# Designing a nanobody against an IS200-like transposase

The target is a transposase IS200-like domain-containing protein from Eubacteriales, or possibly one domain of it. The modeled site spanned a beta sheet, a neighboring helical stretch and several loops, including one near the C-terminus.

Target sequence: METKDKLPKRKKNRLKDYDYSGSGAYFITVCTKEGECIFWDKSQPEFVGEDSILPPENVRLSTCGEIVKEAIEFIPKQYTHIELLRYVVMPNHIHMVLFIPYTDGKTIASPTGISTVVGQMKRYVSKKIGEGIWQKSFHDHVIRDKSDYEEIEKYIYENPAKWQYDCFYKKSK

Starting nanobody (VHH, 115 residues): EVQLVESGGGLVQAGESLRLSCAASGSSRRLFEMGWYRQPPGKQREGVAAIMFTGATMYAESVKGRFAISKANAKNTVYLQMNSLRPEDTAVYYCKVENSRASYWGQGTQVTVSS

Co-folded model of the target and the binder:
Amino acid sequence: METKDKLPKRKKNRLKDYDYSGSGAYFITVCTKEGECIFWDKSQPEFVGEDSILPPENVRLSTCGEIVKEAIEFIPKQYTHIELLRYVVMPNHIHMVLFIPYTDGKTIASPTGISTVVGQMKRYVSKKIGEGIWQKSFHDHVIRDKSDYEEIEKYIYENPAKWQYDCFYKKSK
Amino acid sequence: EVQLVESGGGLVQAGESLRLSCAASGSSRRLFEMGWYRQPPGKQREGVAAIMFTGATMYAESVKGRFAISKANAKNTVYLQMNSLRPEDTAVYYCKVENSRASYWGQGTQVTVSS
Repeated sequence: METKDKLPKRKKNRLKDYDYSGSGAYFITVCTKEGECIFWDKSQPEFVGEDSILPPENVRLSTCGEIVKEAIEFIPKQYTHIELLRYVVMPNHIHMVLFIPYTDGKTIASPTGISTVVGQMKRYVSKKIGEGIWQKSFHDHVIRDKSDYEEIEKYIYENPAKWQYDCFYKKSK
Repeated sequence: EVQLVESGGGLVQAGESLRLSCAASGSSRRLFEMGWYRQPPGKQREGVAAIMFTGATMYAESVKGRFAISKANAKNTVYLQMNSLRPEDTAVYYCKVENSRASYWGQGTQVTVSS
């Protein structure tokens, strides 16, 4: 049977009141304690040339960074109501866009909300690394429309090449 | 073109507080990052505190627990509450904001903390 109502959908363009379990796209940021830079491999240059491109998928990750990457990529496998659209692992934080598609006319039994999903991802990573590494909580932005998504997608894609100018930049070593 | 208006600097005694503000105007694009940097006398500029548009924050170790960064989204304004000031906090403080096109810097405001 062909799937006909698979729509990328935002919840609302002018939402004053927000429900993390609702449909829509969510830009999420999770940061390490004290901004500790633990996710990039030491061989990954922090400084690239001005016109260089370093896509998120080409970043050389440390063992801890690979654990985080694995945890992020497992989200849509564990939570089938959630799609992973984009992500980046930075030296001391991550960004990801999680999307809950709108399913018109269908009832979905108690889908797990974004805050629970992010919390479980953070816990898995900390257990695997063997210590607590995260700042408390996480931060998100509900993506309002296509233009908003396009700006966020560009930000994520360009993030690794601009690490030295990032507001969370800390010199490693 | 983004324009930044900084305010709140001055001369204070050790242990006192100051609040810096930086209002950004003229951007039709989202400001992804907002923050404060400082340049102590004779030293290189260093990051102090930053806040993402999502509310995520990060602090330099030397100011954590004493300084608090916040923002007013409707006004594109970032604040730095500086408590328990020390002579080592003496510096020119710069606001920086970033949209999808460029980073923009304020002109700087002097903070002087006497012992």

Numbering is sequential along each chain and follows no antibody scheme. All structures and binding effects were computed, and none has been tested experimentally. Each variant was made from the best design so far, called the baseline.

## CDR2 and the target's sheet

The first variant, A56L with K96Y, was predicted to bind more weakly than the starting design. Binder A56 had rested against target H139 and F168, with a backbone hydrogen bond to H139, while K96 in CDR3 had bonded to the backbone of target Y165. The variant could not be placed reliably, so its contacts were unknown.

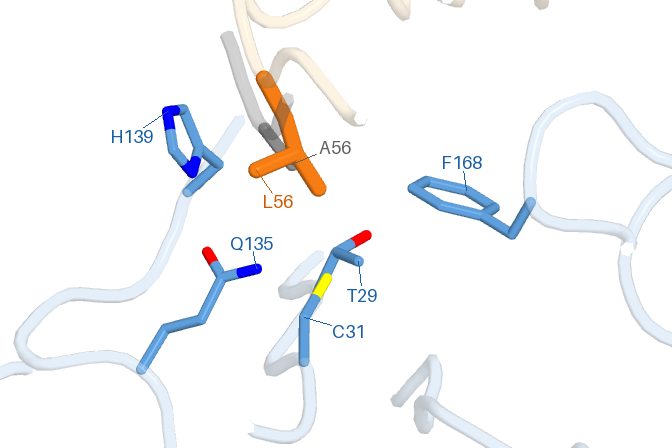
A56L near target H139 and F168, with the old side chain gray, the new one orange and target residues blue. In every panel, a dashed line is a polar contact in that particular model; only those that persist from model to model count as bonds in the text.

G55R with A56V was also inferior by the score. Binder G55 had only grazed target H139. No dependable complex emerged, although crowding from two enlarged residues beside the sheet was a plausible cause.

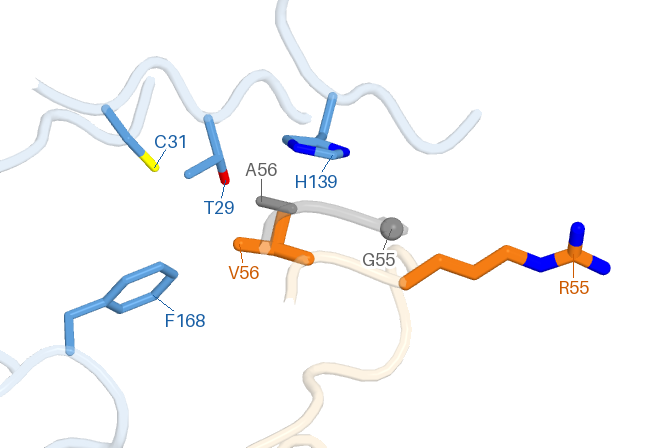
G55R and A56V beside target T29, C31, H139 and F168.

## Where CDR1 and CDR2 meet the helix and sheet

Predicted affinity decreased sharply with F32L and G55H. Binder F32 had lain against E151, I152 and Y155 on the target helix. Leucine may have covered that surface less well, but the binding mode was uncertain and the histidine could also have been responsible.

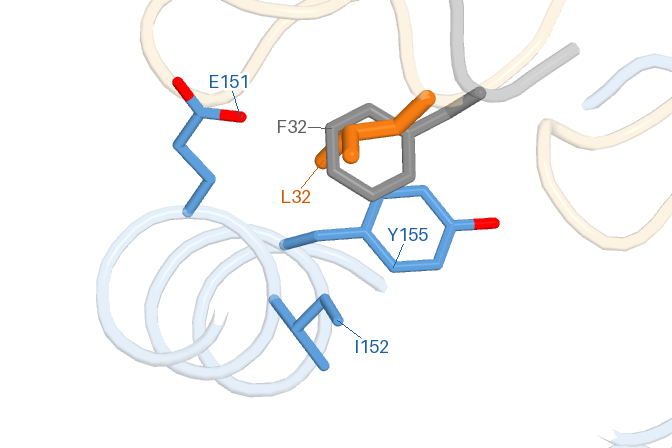
F32L beside target E151, I152 and Y155.

F32W with F53Y was predicted to diminish binding greatly. Binder F53 had contacted target F27 and H141 on the sheet. Both mutations preserved an aromatic ring while adding bulk and a polar group, which might have fitted poorly, though no trustworthy structure was available to check.

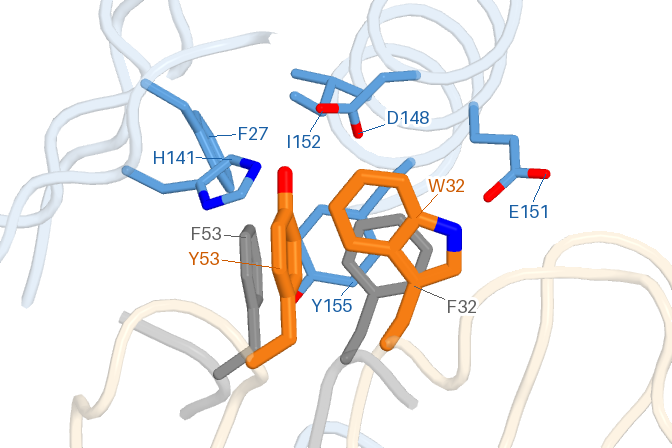
F32W and F53Y among target F27, H141, I152 and Y155.

M52F with T54S was predicted to bind far more tightly and became the baseline. Binder M52 had touched target Y155, C167 and F168, whereas F52 lay against T29, C31, H93 and H95, suggesting that a flat ring suited this histidine-bearing patch of sheet. Binder S54 kept threonine's contacts with target H139 and D140, left F27 and hydrogen-bonded to T29.

Elsewhere, binder F32 reached target F27, and framework residues R45 and G47 bonded to the target backbone at D166 and C167, while binder R30 and E33 lost hydrogen bonds. Neither mutation could be credited alone.

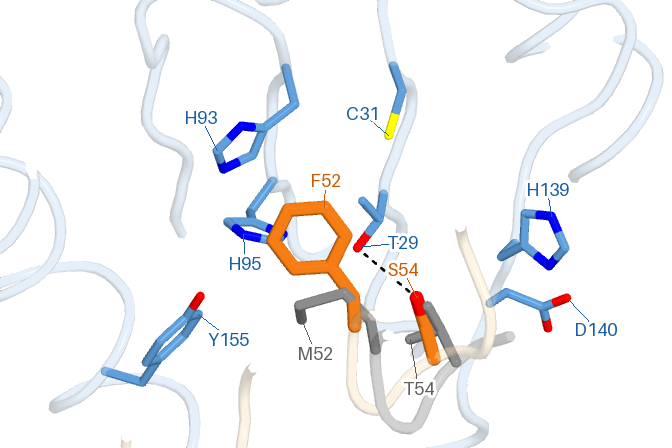
M52F and T54S with target T29, C31, H93, H95, H139 and D140.

On this baseline, F32L with Y59T was far inferior by the score. Binder Y59 had only skimmed target E34, G35 and F168, while binder F32 had bridged sheet and helix. Losing the F32 ring seemed the likelier cause, but the variant had no reliable placement.

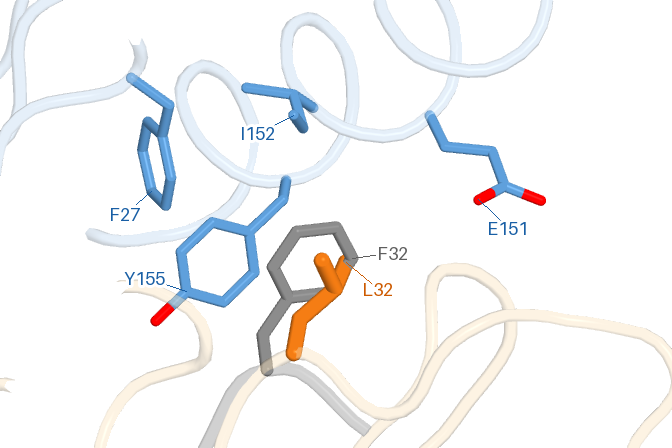
F32L near target F27, E151, I152 and Y155.

R30N with Y59Q decreased predicted affinity. Binder R30 had formed salt bridges with target D148 and E151, despite sitting near the positive R144. Asparagine hydrogen-bonded to all three, perhaps an inadequate substitute for charge pairing. Binder Q59 remained peripheral, while F32 lost target F27 and the framework's hydrogen bonds rearranged.

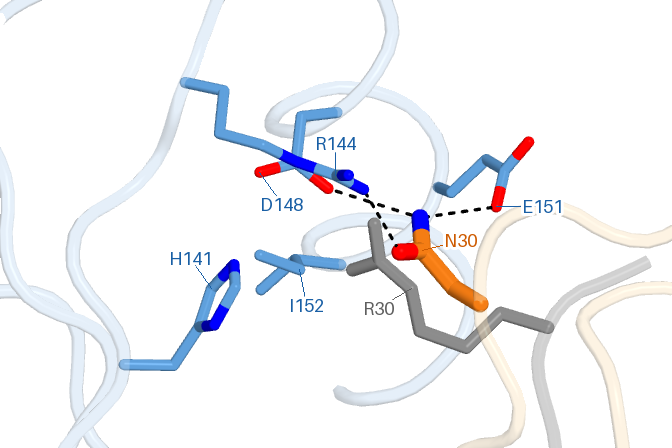
R30N beside target R144, D148 and E151.

F52L with Y59I was predicted to bind much more weakly. It removed the binder ring that had covered target T29, C31, H93 and H95. That loss may have mattered, but the modeled complex was too uncertain to show what replaced it.

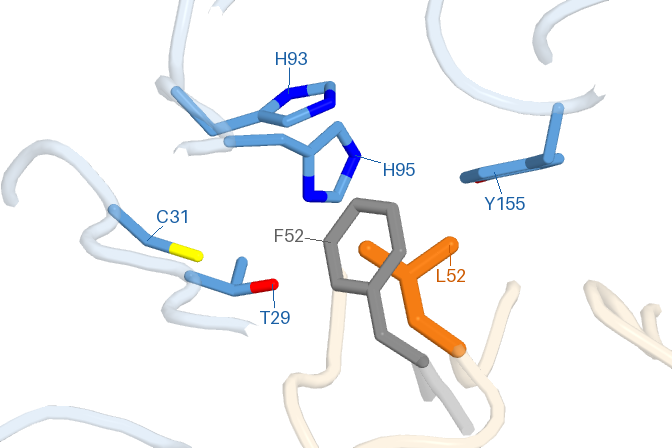
F52L facing target T29, C31, H93 and H95.

A56I with N99T was far inferior by the score. Binder I56 kept alanine's contacts with target T29 and H139 and added C31 and F138, while binder T99 preserved a backbone hydrogen bond to target K162. However, binder S54 lost its hold on target T29 and D140. The branched side chain may have displaced its neighbor, a reminder that extra contacts need not mean a better fit.

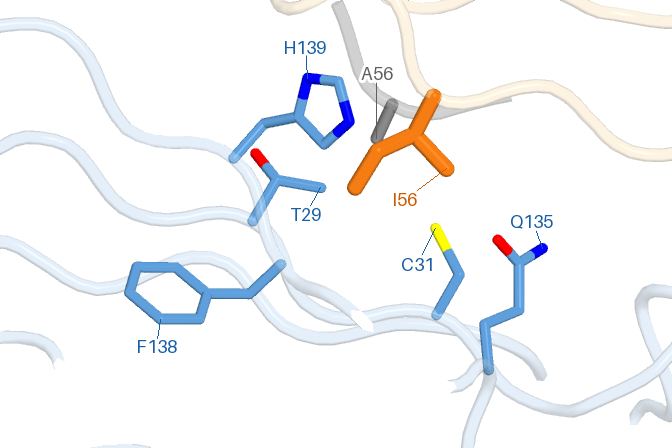
A56I among target T29, C31, F138 and H139.

With F32R and M58Q, predicted affinity decreased steeply. Binder M58 had nestled against target C31, G35, N92 and F168. Both mutations made a nonpolar packing residue polar, which could have raised the cost of burial, though no credible complex supported a closer reading.

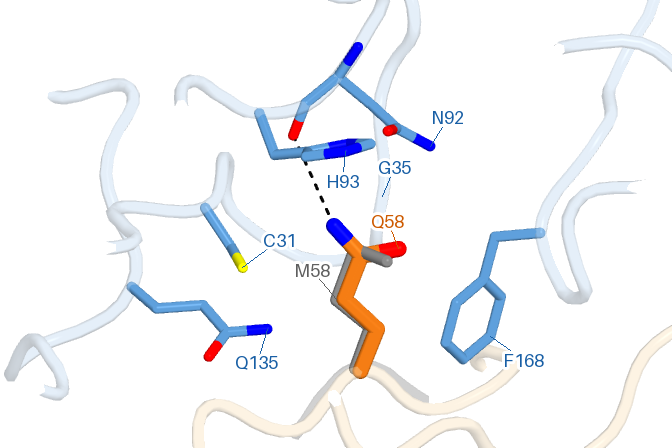
M58Q near target C31, G35, N92 and F168.

## CDR3 and the neighboring loops

K96N with S100A was predicted to boost binding, and both mutations were carried forward. Binder K96 had leaned on target C167, whereas N96 only brushed that region. Binder A100 retained serine's contact with target K154 and backbone bond to K162, and also reached Y155, a reasonable partner for a methyl group. Binder E98 gained a hydrogen bond to target N159, and binder R101 no longer sat near the like-charged target K154. Any of these changes might have helped.

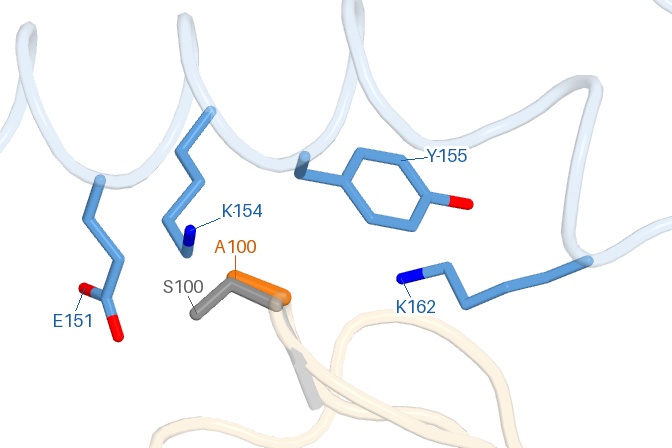
S100A beside target K154, Y155 and K162.

F52L with A100G was predicted to bind far more weakly than the new baseline. Binder L52 touched target F27 and T29 but lost C31, H93 and H95. Binder G100 kept the backbone bond to target K162 while losing K154 and Y155. Packing thus thinned at both sites, and new hydrogen bonds from binder E33 apparently did not compensate.

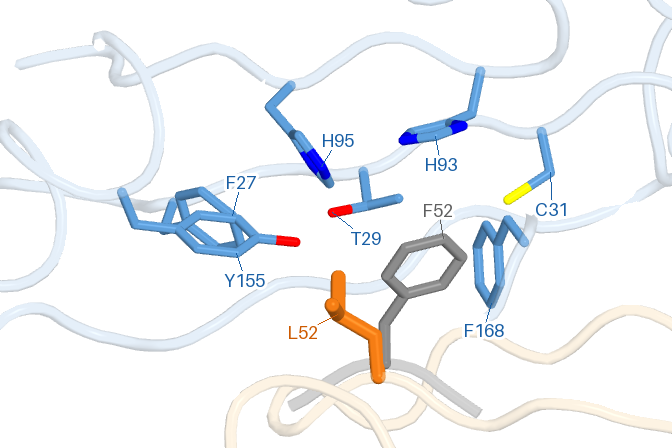
F52L with target F27, T29, C31, H93 and H95.

F32L with Y59T, repeated on this baseline, was again far inferior by the score. This time the contacts could be read: binder L32 retained only target Y155, giving up F27, E151 and I152. Binder T59 stayed marginal, supporting the inference that leucine could not span the surface covered by F32.

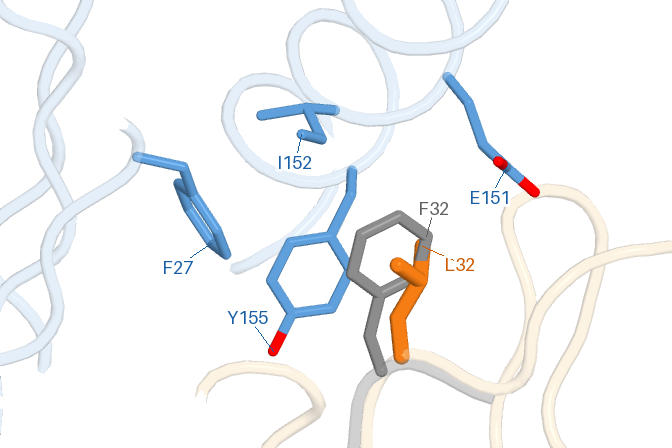
F32L shown with target F27, E151, I152 and Y155.

A large decrease in predicted affinity followed F52W with N99R. Tryptophan may have been too large for the sheet patch occupied by binder F52. Alternatively, arginine may have been repelled by target K162, to which binder N99 had bonded. Without a reliable complex, both remained guesses.

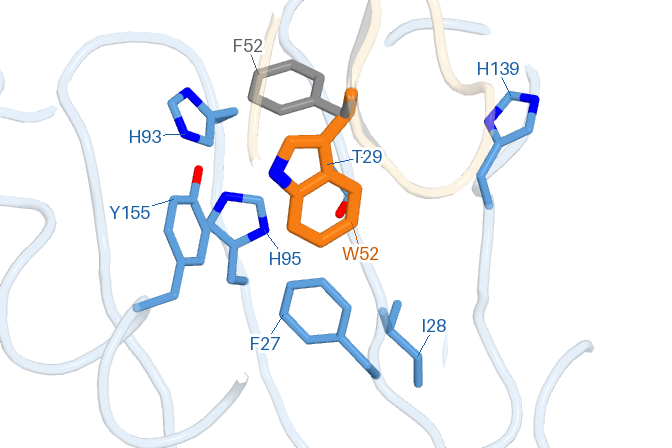
F52W, with the variant laid onto the earlier design's pose, near target T29, H93 and H95.

E33L with E98D was predicted to diminish binding substantially. Binder L33 removed a negative charge near target D166 but made little contact. Binder E98 had lain against target Y155, hydrogen-bonded to N159 and formed a salt bridge with K162. Aspartate lost all of these yet stayed near target D166, suggesting that glutamate's extra reach mattered.

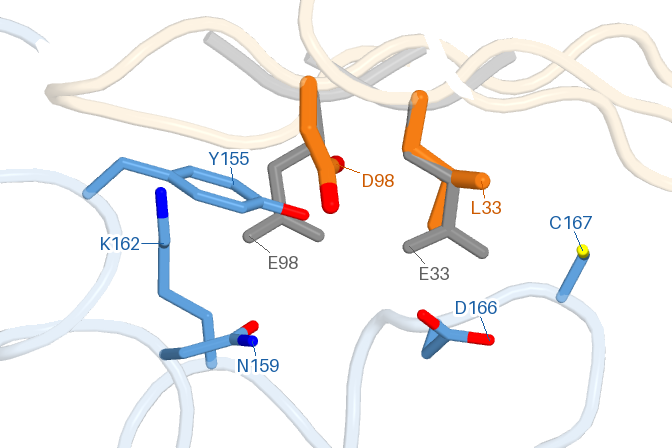
E33L and E98D among target Y155, N159, K162 and D166.

## Around target H141

R30N with F53Q was inferior by the score. Binder N30 again traded salt bridges with target D148 and E151 for hydrogen bonds, while binder Q53 maintained contact with target H141. Binder S54 and A56 both lost target T29, so the cost could have come from the missing charge or a shift in CDR2.

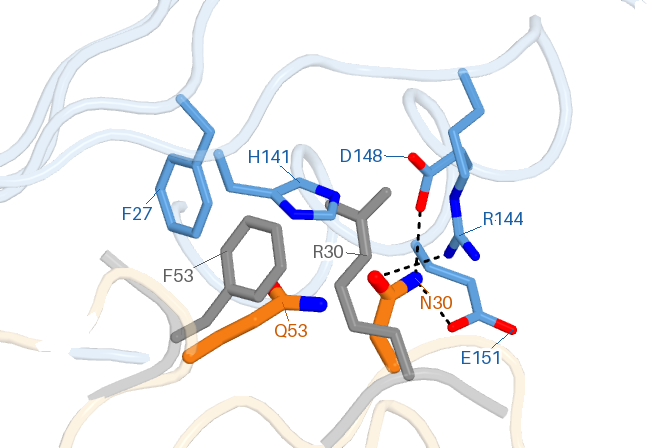
R30N and F53Q, with the old binder laid onto the new pose, near target H141, R144, D148 and E151.

F53L with N96S increased predicted affinity and became the baseline. Binder F53 had by then rested only on target H141, whereas L53 also reached F27. Binder S96 hardly touched the target, much like N96. Binder R30 regained its hydrogen bond to target H141 but lost its backbone bond to E151, and binder S54 lost its bond to target T29. Leucine may have fitted better, though its effect was not isolated.

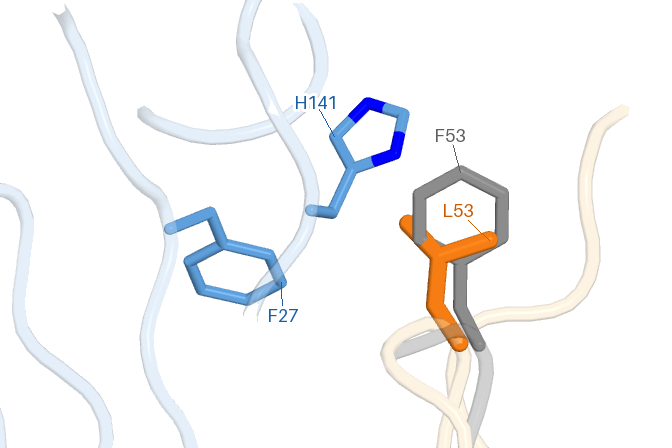
F53L beside target F27 and H141.

## The whole interface

That last variant was the best overall and was predicted to bind far more tightly than the starting design. It carried M52F, F53L, T54S, K96S and S100A.

Final sequence: EVQLVESGGGLVQAGESLRLSCAASGSSRRLFEMGWYRQPPGKQREGVAAIFLSGATMYAESVKGRFAISKANAKNTVYLQMNSLRPEDTAVYYCSVENARASYWGQGTQVTVSS

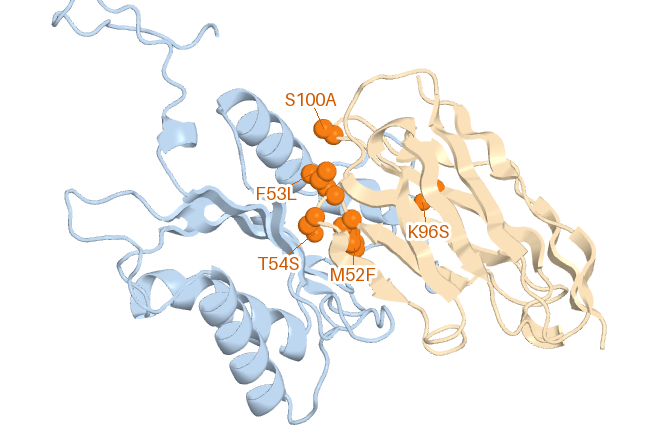
The final complex, with the target pale blue, the binder pale orange and side chains that differ from the start as orange spheres.

Because mutations came in pairs, preferences at single positions remained inferences. The predictions favored phenylalanine at binder position 32, bridging helix and sheet, and at 52, against target H93 and H95. Around these they favored leucine at binder position 53, small residues at 54 to 56 and a nonpolar methionine at 58. Alanine suited binder position 100, and a small polar residue suited 96.

The preferred designs also kept long charged side chains: binder R30 for target D148 and E151, and binder E98 for target N159 and K162. On the binder, the predictions argued against leucine or tryptophan at 32 and 52, added bulk at 55 and 56, neutralizing R30 and shortening E98. No variant that replaced Y59 was favored either, although its sparse contacts did not explain why.